A phenylalanine on one helix lay at the heart of this binding site, surrounded by polar and charged neighbours. The target was the Xre family antitoxin of a Gemella toxin-antitoxin system, possibly just one domain of it, and the binder was a nanobody. All structures and binding effects described here were computed, and none was measured.

Target sequence: MNFDKLKNKIFEKRKTYKDCANVLGISTVAFSNKINGRYEFKVTEVIKLAEFLSLTSEESQSIFFNK

Starting nanobody: QVQLQESGGGLVQAGGSLRLSCAASGNIGSIENMGWYRQAPGKERELVASITSNGDTNYADSVKGRFTISRDNAKNTVYLQMNSLKPEDTAVYYCAAMVQLPGSIGEDDDYISFYWGQGTQVTVSS

Modelled complex:
């Protein structure tokens, strides 16, 4: 997973970590731990996040599958 | 309170260069992203470039190859080197940053918020 590309996309879309955490139904601290690589994202969380950020298939593959 | 102060804007001829700077100051724990947006008259504010604390960059297609974003983490400062400027680059350029404040604020655990500068005018004449 490419964490810096995800951080840059969140910034581009003008979202906060709180916005992302709310979409996933988790705390902001939990989201911070996941985006910094301390804990893994669930597949369901990846899907919700991709939809919230309006990621293309290419962007999702680049961020979540390092393609 | 966090403040972002832009500098380096101005009037330049097409093909010229400018370097923008933005220093973040105030009650800062850490800064995740810094970047630049711009807004031309009658248009929506758009991303120009952003950079993470690890140095990973993102550029709008319209500026890629001409603009370079960089940052000095020790000074909480982001820079935008703008080369080969075109009249369509004319806009107000806004610094933006995702800043984590020292300690949390009460019941809201949103540790990282978006902050905006006041903007600096860049005008590129033909």
């Amino acid at each position: 997973m490419n964490f810096d590309k995800l951080k840059n996309k969140i910034f581009e879309k003008r979202k906060t970590y709180k916005d992302c955490a709310n979409v996933l139904g988790i705390s902001t601290v939990a989201f911070s731990n996941k985006i910094n690589g301390r804990y893994e994202f669930k597949v369901t969380e990846v899907i919700k996040l991709a939809e919230f950020l309006s990621l293309t298939s290419e962007e999702s593959q680049s961020i979540f599958f390092n393609k | 309170q966090v403040q972002l102060q832009e500098s380096g804007g101005g009037l330049v001829q097409a093909g010229g260069s400018l370097r923008l700077s933005c220093a973040a100051s105030g009650n800062i724990g850490s800064i995740e992203n810094m970047g630049w947006y711009r807004q031309a008259p009658g248009k929506e504010r758009e991303l120009v470039a952003s950079i993470t604390s690890n140095g990973d960059t993102n550029y709008a297609d319209s500026v890629k190859g001409r603009f370079t974003i960089s940052r000095d983490n020790a000074k909480n400062t982001v820079y935008l080197q703008m080369n080969s400027l075109k009249p369509e680059d004319t806009a107000v350029y806004y610094c933006a940053a995702m800043v984590q404040l020292p300690g949390s604020i009460g019941e809201d655990d949103d540790y990282i918020s978006f902050y905006w500068g006041q903007g600096t005018q860049v005008t590129v004449s033909s």

Numbering is sequential along each chain, rather than following an antibody scheme. Initially, the nanobody's framework, CDR1 and CDR3 helped enclose target F11, while CDR2 hydrogen-bonded to target D4, N8 and E12. Each candidate added binder mutations to the working design, the best so far, and was compared with it.

## Candidate 1: T52->L

T52->L in CDR2 greatly worsened predicted binding. Threonine had packed against target D4 and hydrogen-bonded to it, whereas the variant had no reliable pose. Leucine lacks a hydroxyl, so it probably left that carboxylate short of a partner.

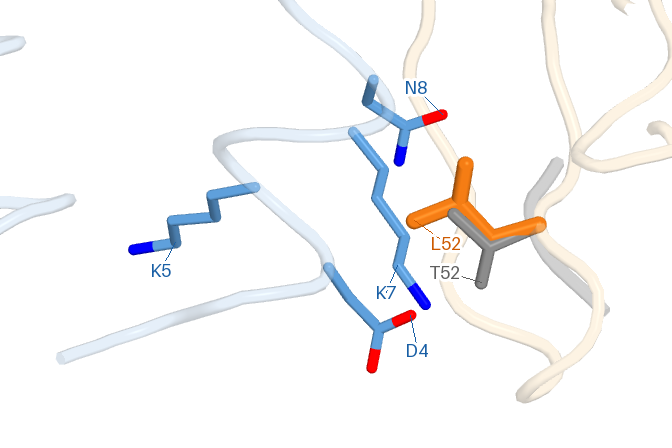
T52->L overlaid on the earlier pose near D4, K5, K7 and N8, with the old side chain gray, the new one orange and target residues blue. The close-ups each come from a single predicted structure, whose polar contacts are dashed; a bond that most other predictions lack is treated as absent in the text.

## Candidate 2: S50->V

For the S50->V variant, predicted binding strength shrank sharply. This CDR2 serine had hydrogen-bonded to target N8 while resting against F11. Valine's side chain cannot make that bond, which may explain why no convincing complex emerged.

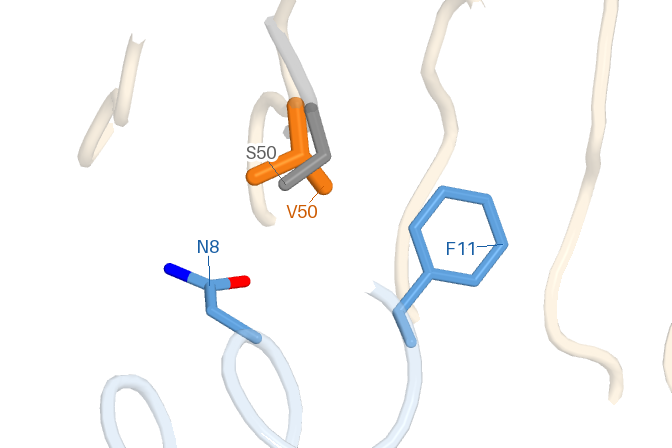
S50->V beside target N8 and F11.

## Candidate 3: F114->I

With F114->I in CDR3, the nanobody was predicted to bind far more weakly. The ring had packed against target F11 and R14, and without it the pose became uncertain. A flat aromatic face plausibly suits those neighbours better than a branched aliphatic chain.

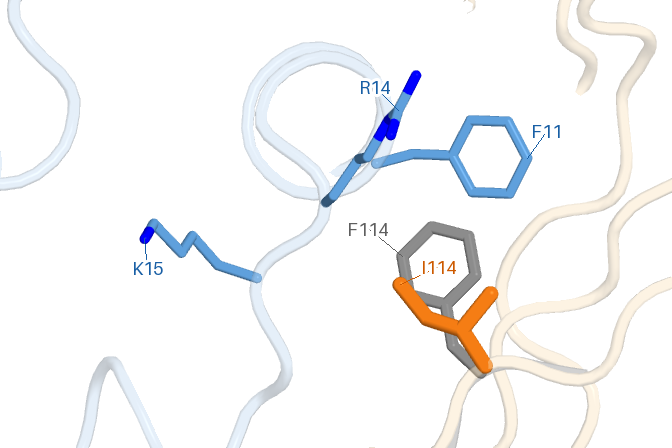
F114->I overlaid on the earlier pose near target F11, R14 and K15.

## Candidate 4: M98->A

The computed verdict on M98->A in CDR3 was weaker binding. Methionine had reached target F11 and Y17, but alanine touched only F11, suggesting that length mattered. Binder E32 gained packing on target K7, while binder F114 lost R14 and binder D108 lost its salt bridge to K18.

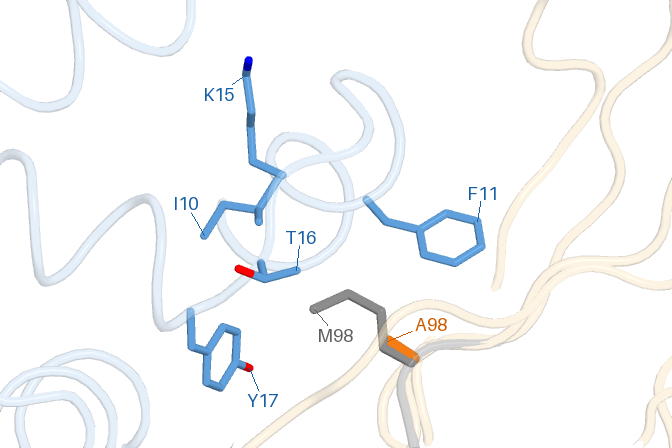
M98->A among target I10, F11, K15, T16 and Y17.

## Candidate 5: S50->G

Modelled affinity fell steeply for S50->G, and the binder could not be placed with confidence. Glycine removed the side chain that had met target N8 and F11. Since valine had also fared badly, serine's hydroxyl seemed to matter beyond filling space.

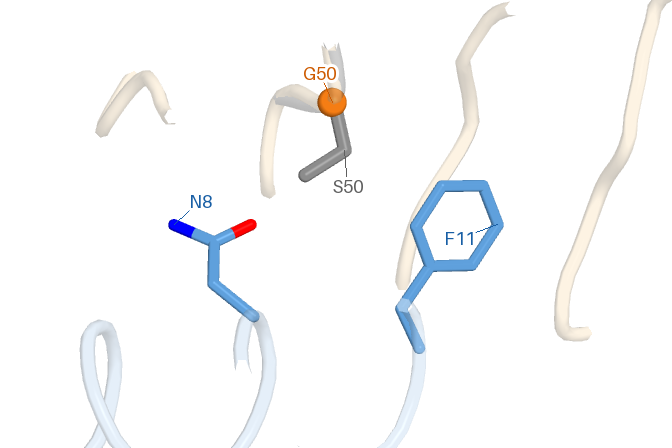
S50->G beside target N8 and F11.

## Candidate 6: I112->V

The I112->V variant was predicted to bind about as strongly as the working design. The shorter CDR3 side chain still packed on target Y17, and losing the bridge from binder D108 to target K18 had no evident cost. The mutation was not kept.

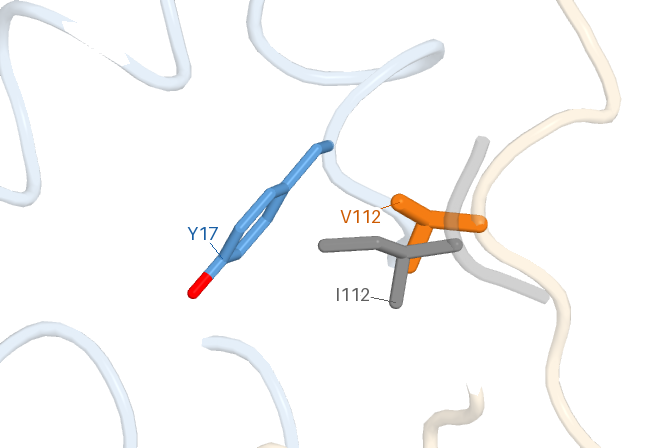
I112->V beside target Y17.

## Candidate 7: D110->W

D110->W in CDR3 worsened predicted binding. Aspartate had only grazed target T28, and tryptophan merely brushed T28 and V29, gaining little from its large ring. Binder D108 again lost target K18, but that had been tolerated before, so the contacts left the decline unexplained.

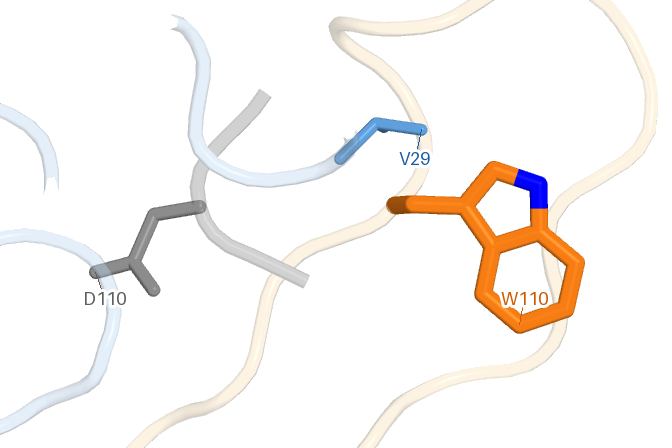
D110->W near target V29, with the old binder overlaid on the new pose.

## Candidate 8: T57->P

For T57->P in CDR2, predicted binding strength grew. Both residues barely reached target N8. Binder D108 lost its bridge to target K18, and binder D56 now sat near the like-charged target D4, so the contacts did not explain the gain. Proline may have steadied the backbone. This became the working design.

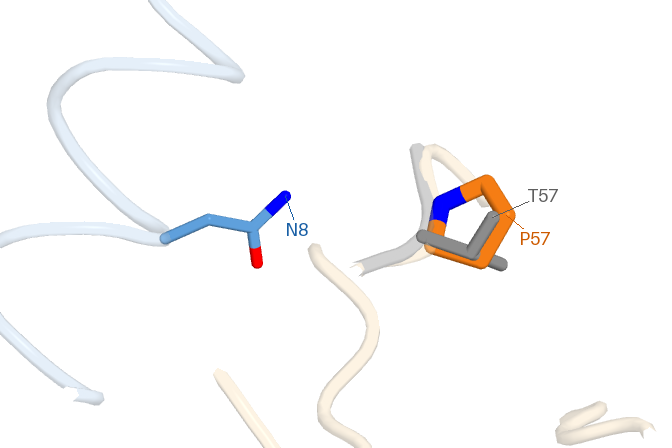
T57->P near target N8.

## Candidate 9: S50->Y

With S50->Y, the nanobody was expected to bind far more weakly, and it had no dependable pose. Tyrosine carries a hydroxyl, but at the end of a bulky ring. The space beside target N8 and F11 apparently required a polar group close to the backbone.

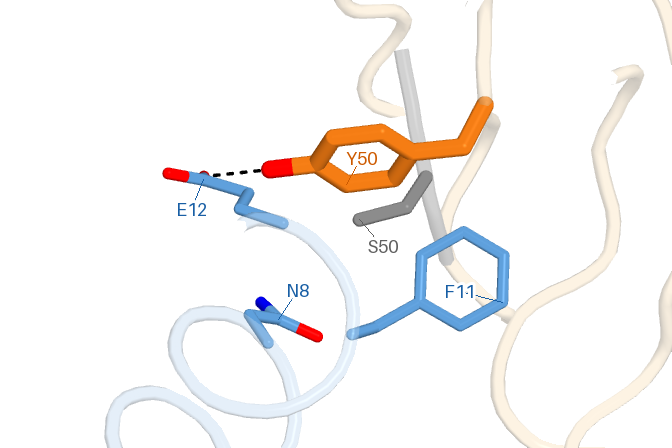
S50->Y beside target N8, F11 and E12.

## Candidate 10: N54->W

The computed verdict on N54->W in CDR2 was much weaker binding. Asparagine had hydrogen-bonded to target D4, while the variant's placement was unresolved. Tryptophan was probably too large to offer a donor in the same position.

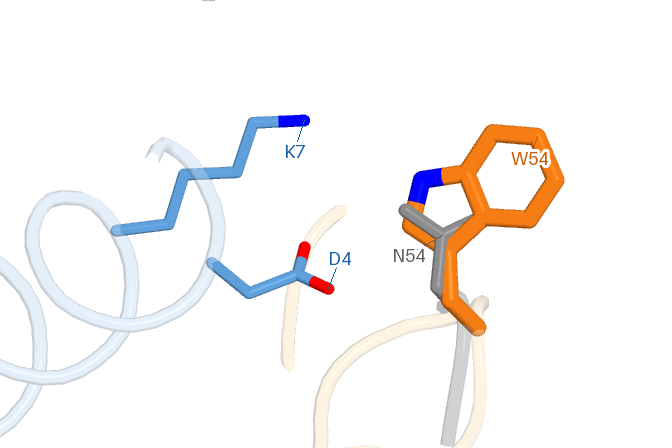
N54->W near target D4 and K7.

## Candidate 11: D56->S

Modelled affinity rose with D56->S in CDR2. Serine preserved the packing on target D4 and the backbone hydrogen bond to N8, and replaced the like-charge encounter with a hydrogen bond to D4. Turning repulsion into attraction likely explained the gain, and the mutation joined the working design.

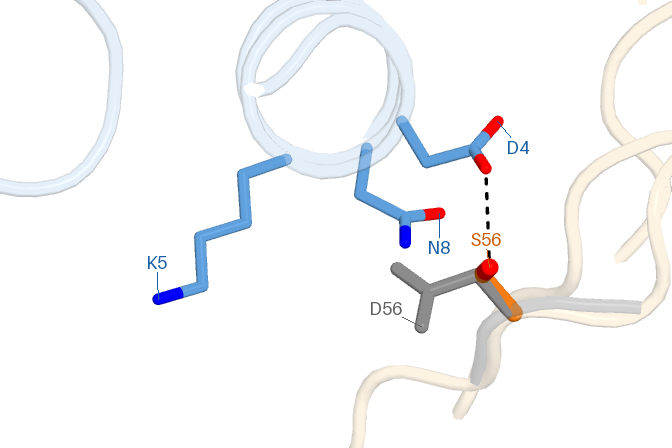
D56->S beside target D4, K5 and N8.

## Candidate 12: N33->F and F114->W

Combining N33->F and F114->W gave a binder predicted to be far weaker, with no trustworthy pose. N33 in CDR1 had hydrogen-bonded to target N8, and both original residues had packed on F11. Lost polarity or crowding around F11 could have been responsible, but the mutations' effects could not be separated.

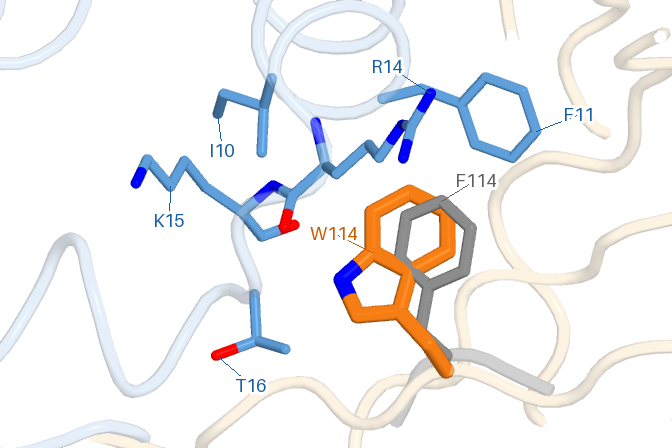
F114->W overlaid on the earlier pose near target I10, F11, R14, K15 and T16.

## Candidate 13: N33->D and I112->V

N33->D with I112->V greatly worsened predicted binding and left the pose in doubt. Valine alone had preserved packing on target Y17 in an earlier design, so suspicion fell on aspartate. It would put a charge against target F11 and could not donate a hydrogen bond to N8.

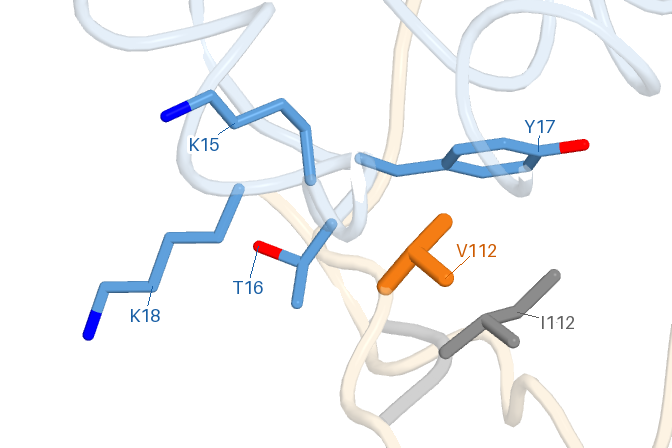
I112->V overlaid on the earlier pose near target K15, T16, Y17 and K18.

## Candidate 14: D110->Y and I112->P

For D110->Y with I112->P, predicted binding strength grew. Neither new residue touched the target consistently, giving up light contact with T28 and V29 and packing on Y17. Instead, binder Q100 packed on target Y17, binder D109 formed a salt bridge with K18, and binder S113 met T16. The pair apparently reshaped CDR3, though neither could be credited alone. Both entered the working design.

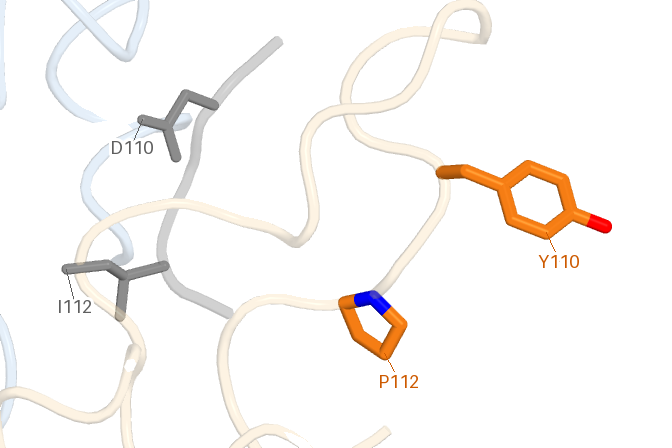
D110->Y and I112->P, with the old binder overlaid on the new pose and no target residue close enough to draw.

## Candidate 15: L101->F

The L101->F variant was predicted to bind more weakly. This CDR3 leucine had packed on target T28, V29 and S32, but phenylalanine made no lasting contact, suggesting a poor fit. Binder E32 lost its salt bridge to target K7 and shifted toward Y17, while binder M98 gained T16.

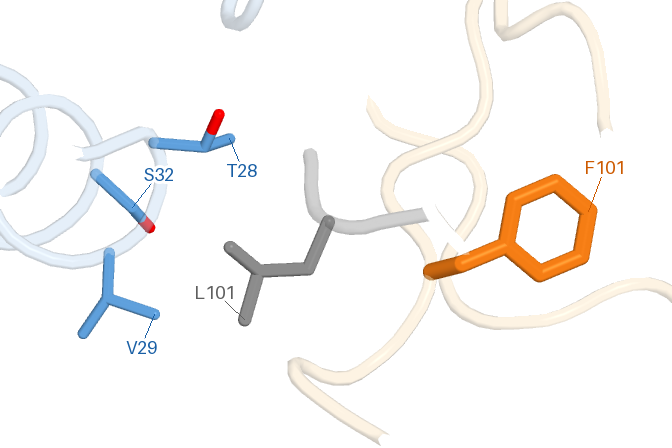
L101->F near target T28, V29 and S32.

## Candidate 16: M98->A and F114->H

The computed verdict on M98->A with F114->H was far weaker binding. Alanine lost target Y17. Histidine kept R14 and hydrogen-bonded to the K15 backbone, but lost F11. Binder L47 and A96 also left F11, and binder S56 lost its bond to D4. New CDR3 contacts with target T28 apparently could not offset this loosened core.

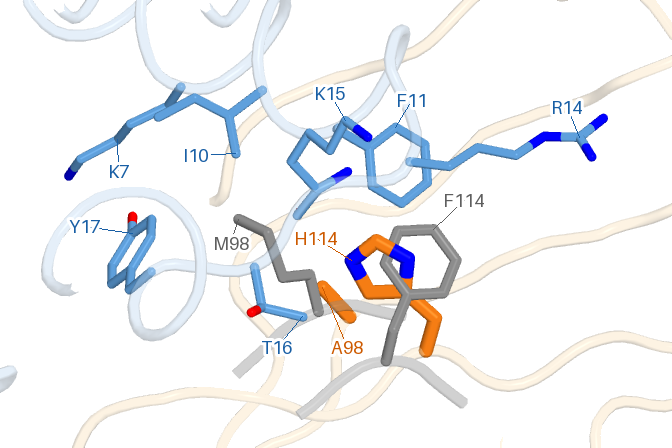
M98->A and F114->H among target K7, I10, F11, R14, K15, T16 and Y17.

## Candidate 17: Y111->D and F114->H

Modelled affinity held about steady for Y111->D with F114->H. In CDR3, tyrosine had made no consistent contact, whereas aspartate hydrogen-bonded to the backbone of target Y17 and K18 and packed on K18 and T28. Histidine retained F11 and R14 this time and added K15. However, binder M98 and Q100 lost Y17, and binder R45 approached the like-charged target R14. Gains and losses seemed to cancel, and the pair was not kept.

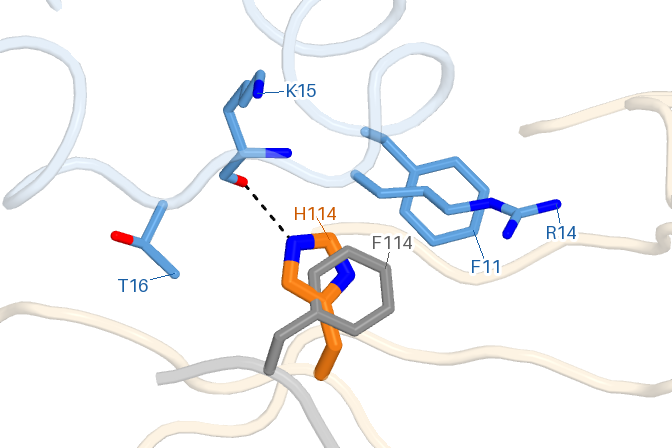
F114->H beside target F11, R14, K15 and T16.

## What the predictions favored

The best design was candidate 14, carrying D56->S, T57->P, D110->Y and I112->P. It had a confidently modelled interface and was predicted to bind far better than the starting nanobody.

Final sequence: QVQLQESGGGLVQAGGSLRLSCAASGNIGSIENMGWYRQAPGKERELVASITSNGSPNYADSVKGRFTISRDNAKNTVYLQMNSLKPEDTAVYYCAAMVQLPGSIGEDDYYPSFYWGQGTQVTVSS

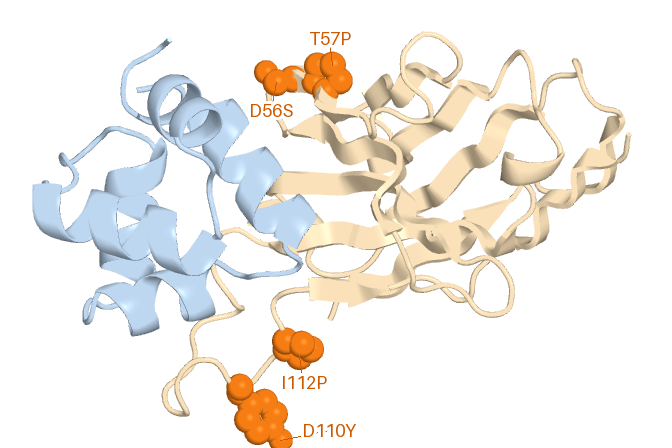
The final complex, with the target pale blue, the binder pale orange and side chains that differ from the start as orange spheres.

The predictions favored keeping target F11 enclosed by binder Y37, L47, A96, M98 and F114, with R14 against Y37, R45, F114 and W116. Position 98 seemed to need a long hydrophobic side chain, and 114 a modestly sized aromatic ring.

Target D4 and N8 called for compact, neutral hydrogen-bonding partners: binder N33, S50, T52, N54 and S56. Acidic side chains belonged opposite the target's lysines, with E32 at K7 and D109 at K18, while leucine at 101 suited the patch around V29.

The models argued against bulky or nonpolar replacements in that polar network, an acid at 56, and losing packing on F11. Positions with little direct contact offered room to improve, as with proline at 57 and the tyrosine and proline pair at 110 and 112, probably by shaping the loops that presented the contacting residues.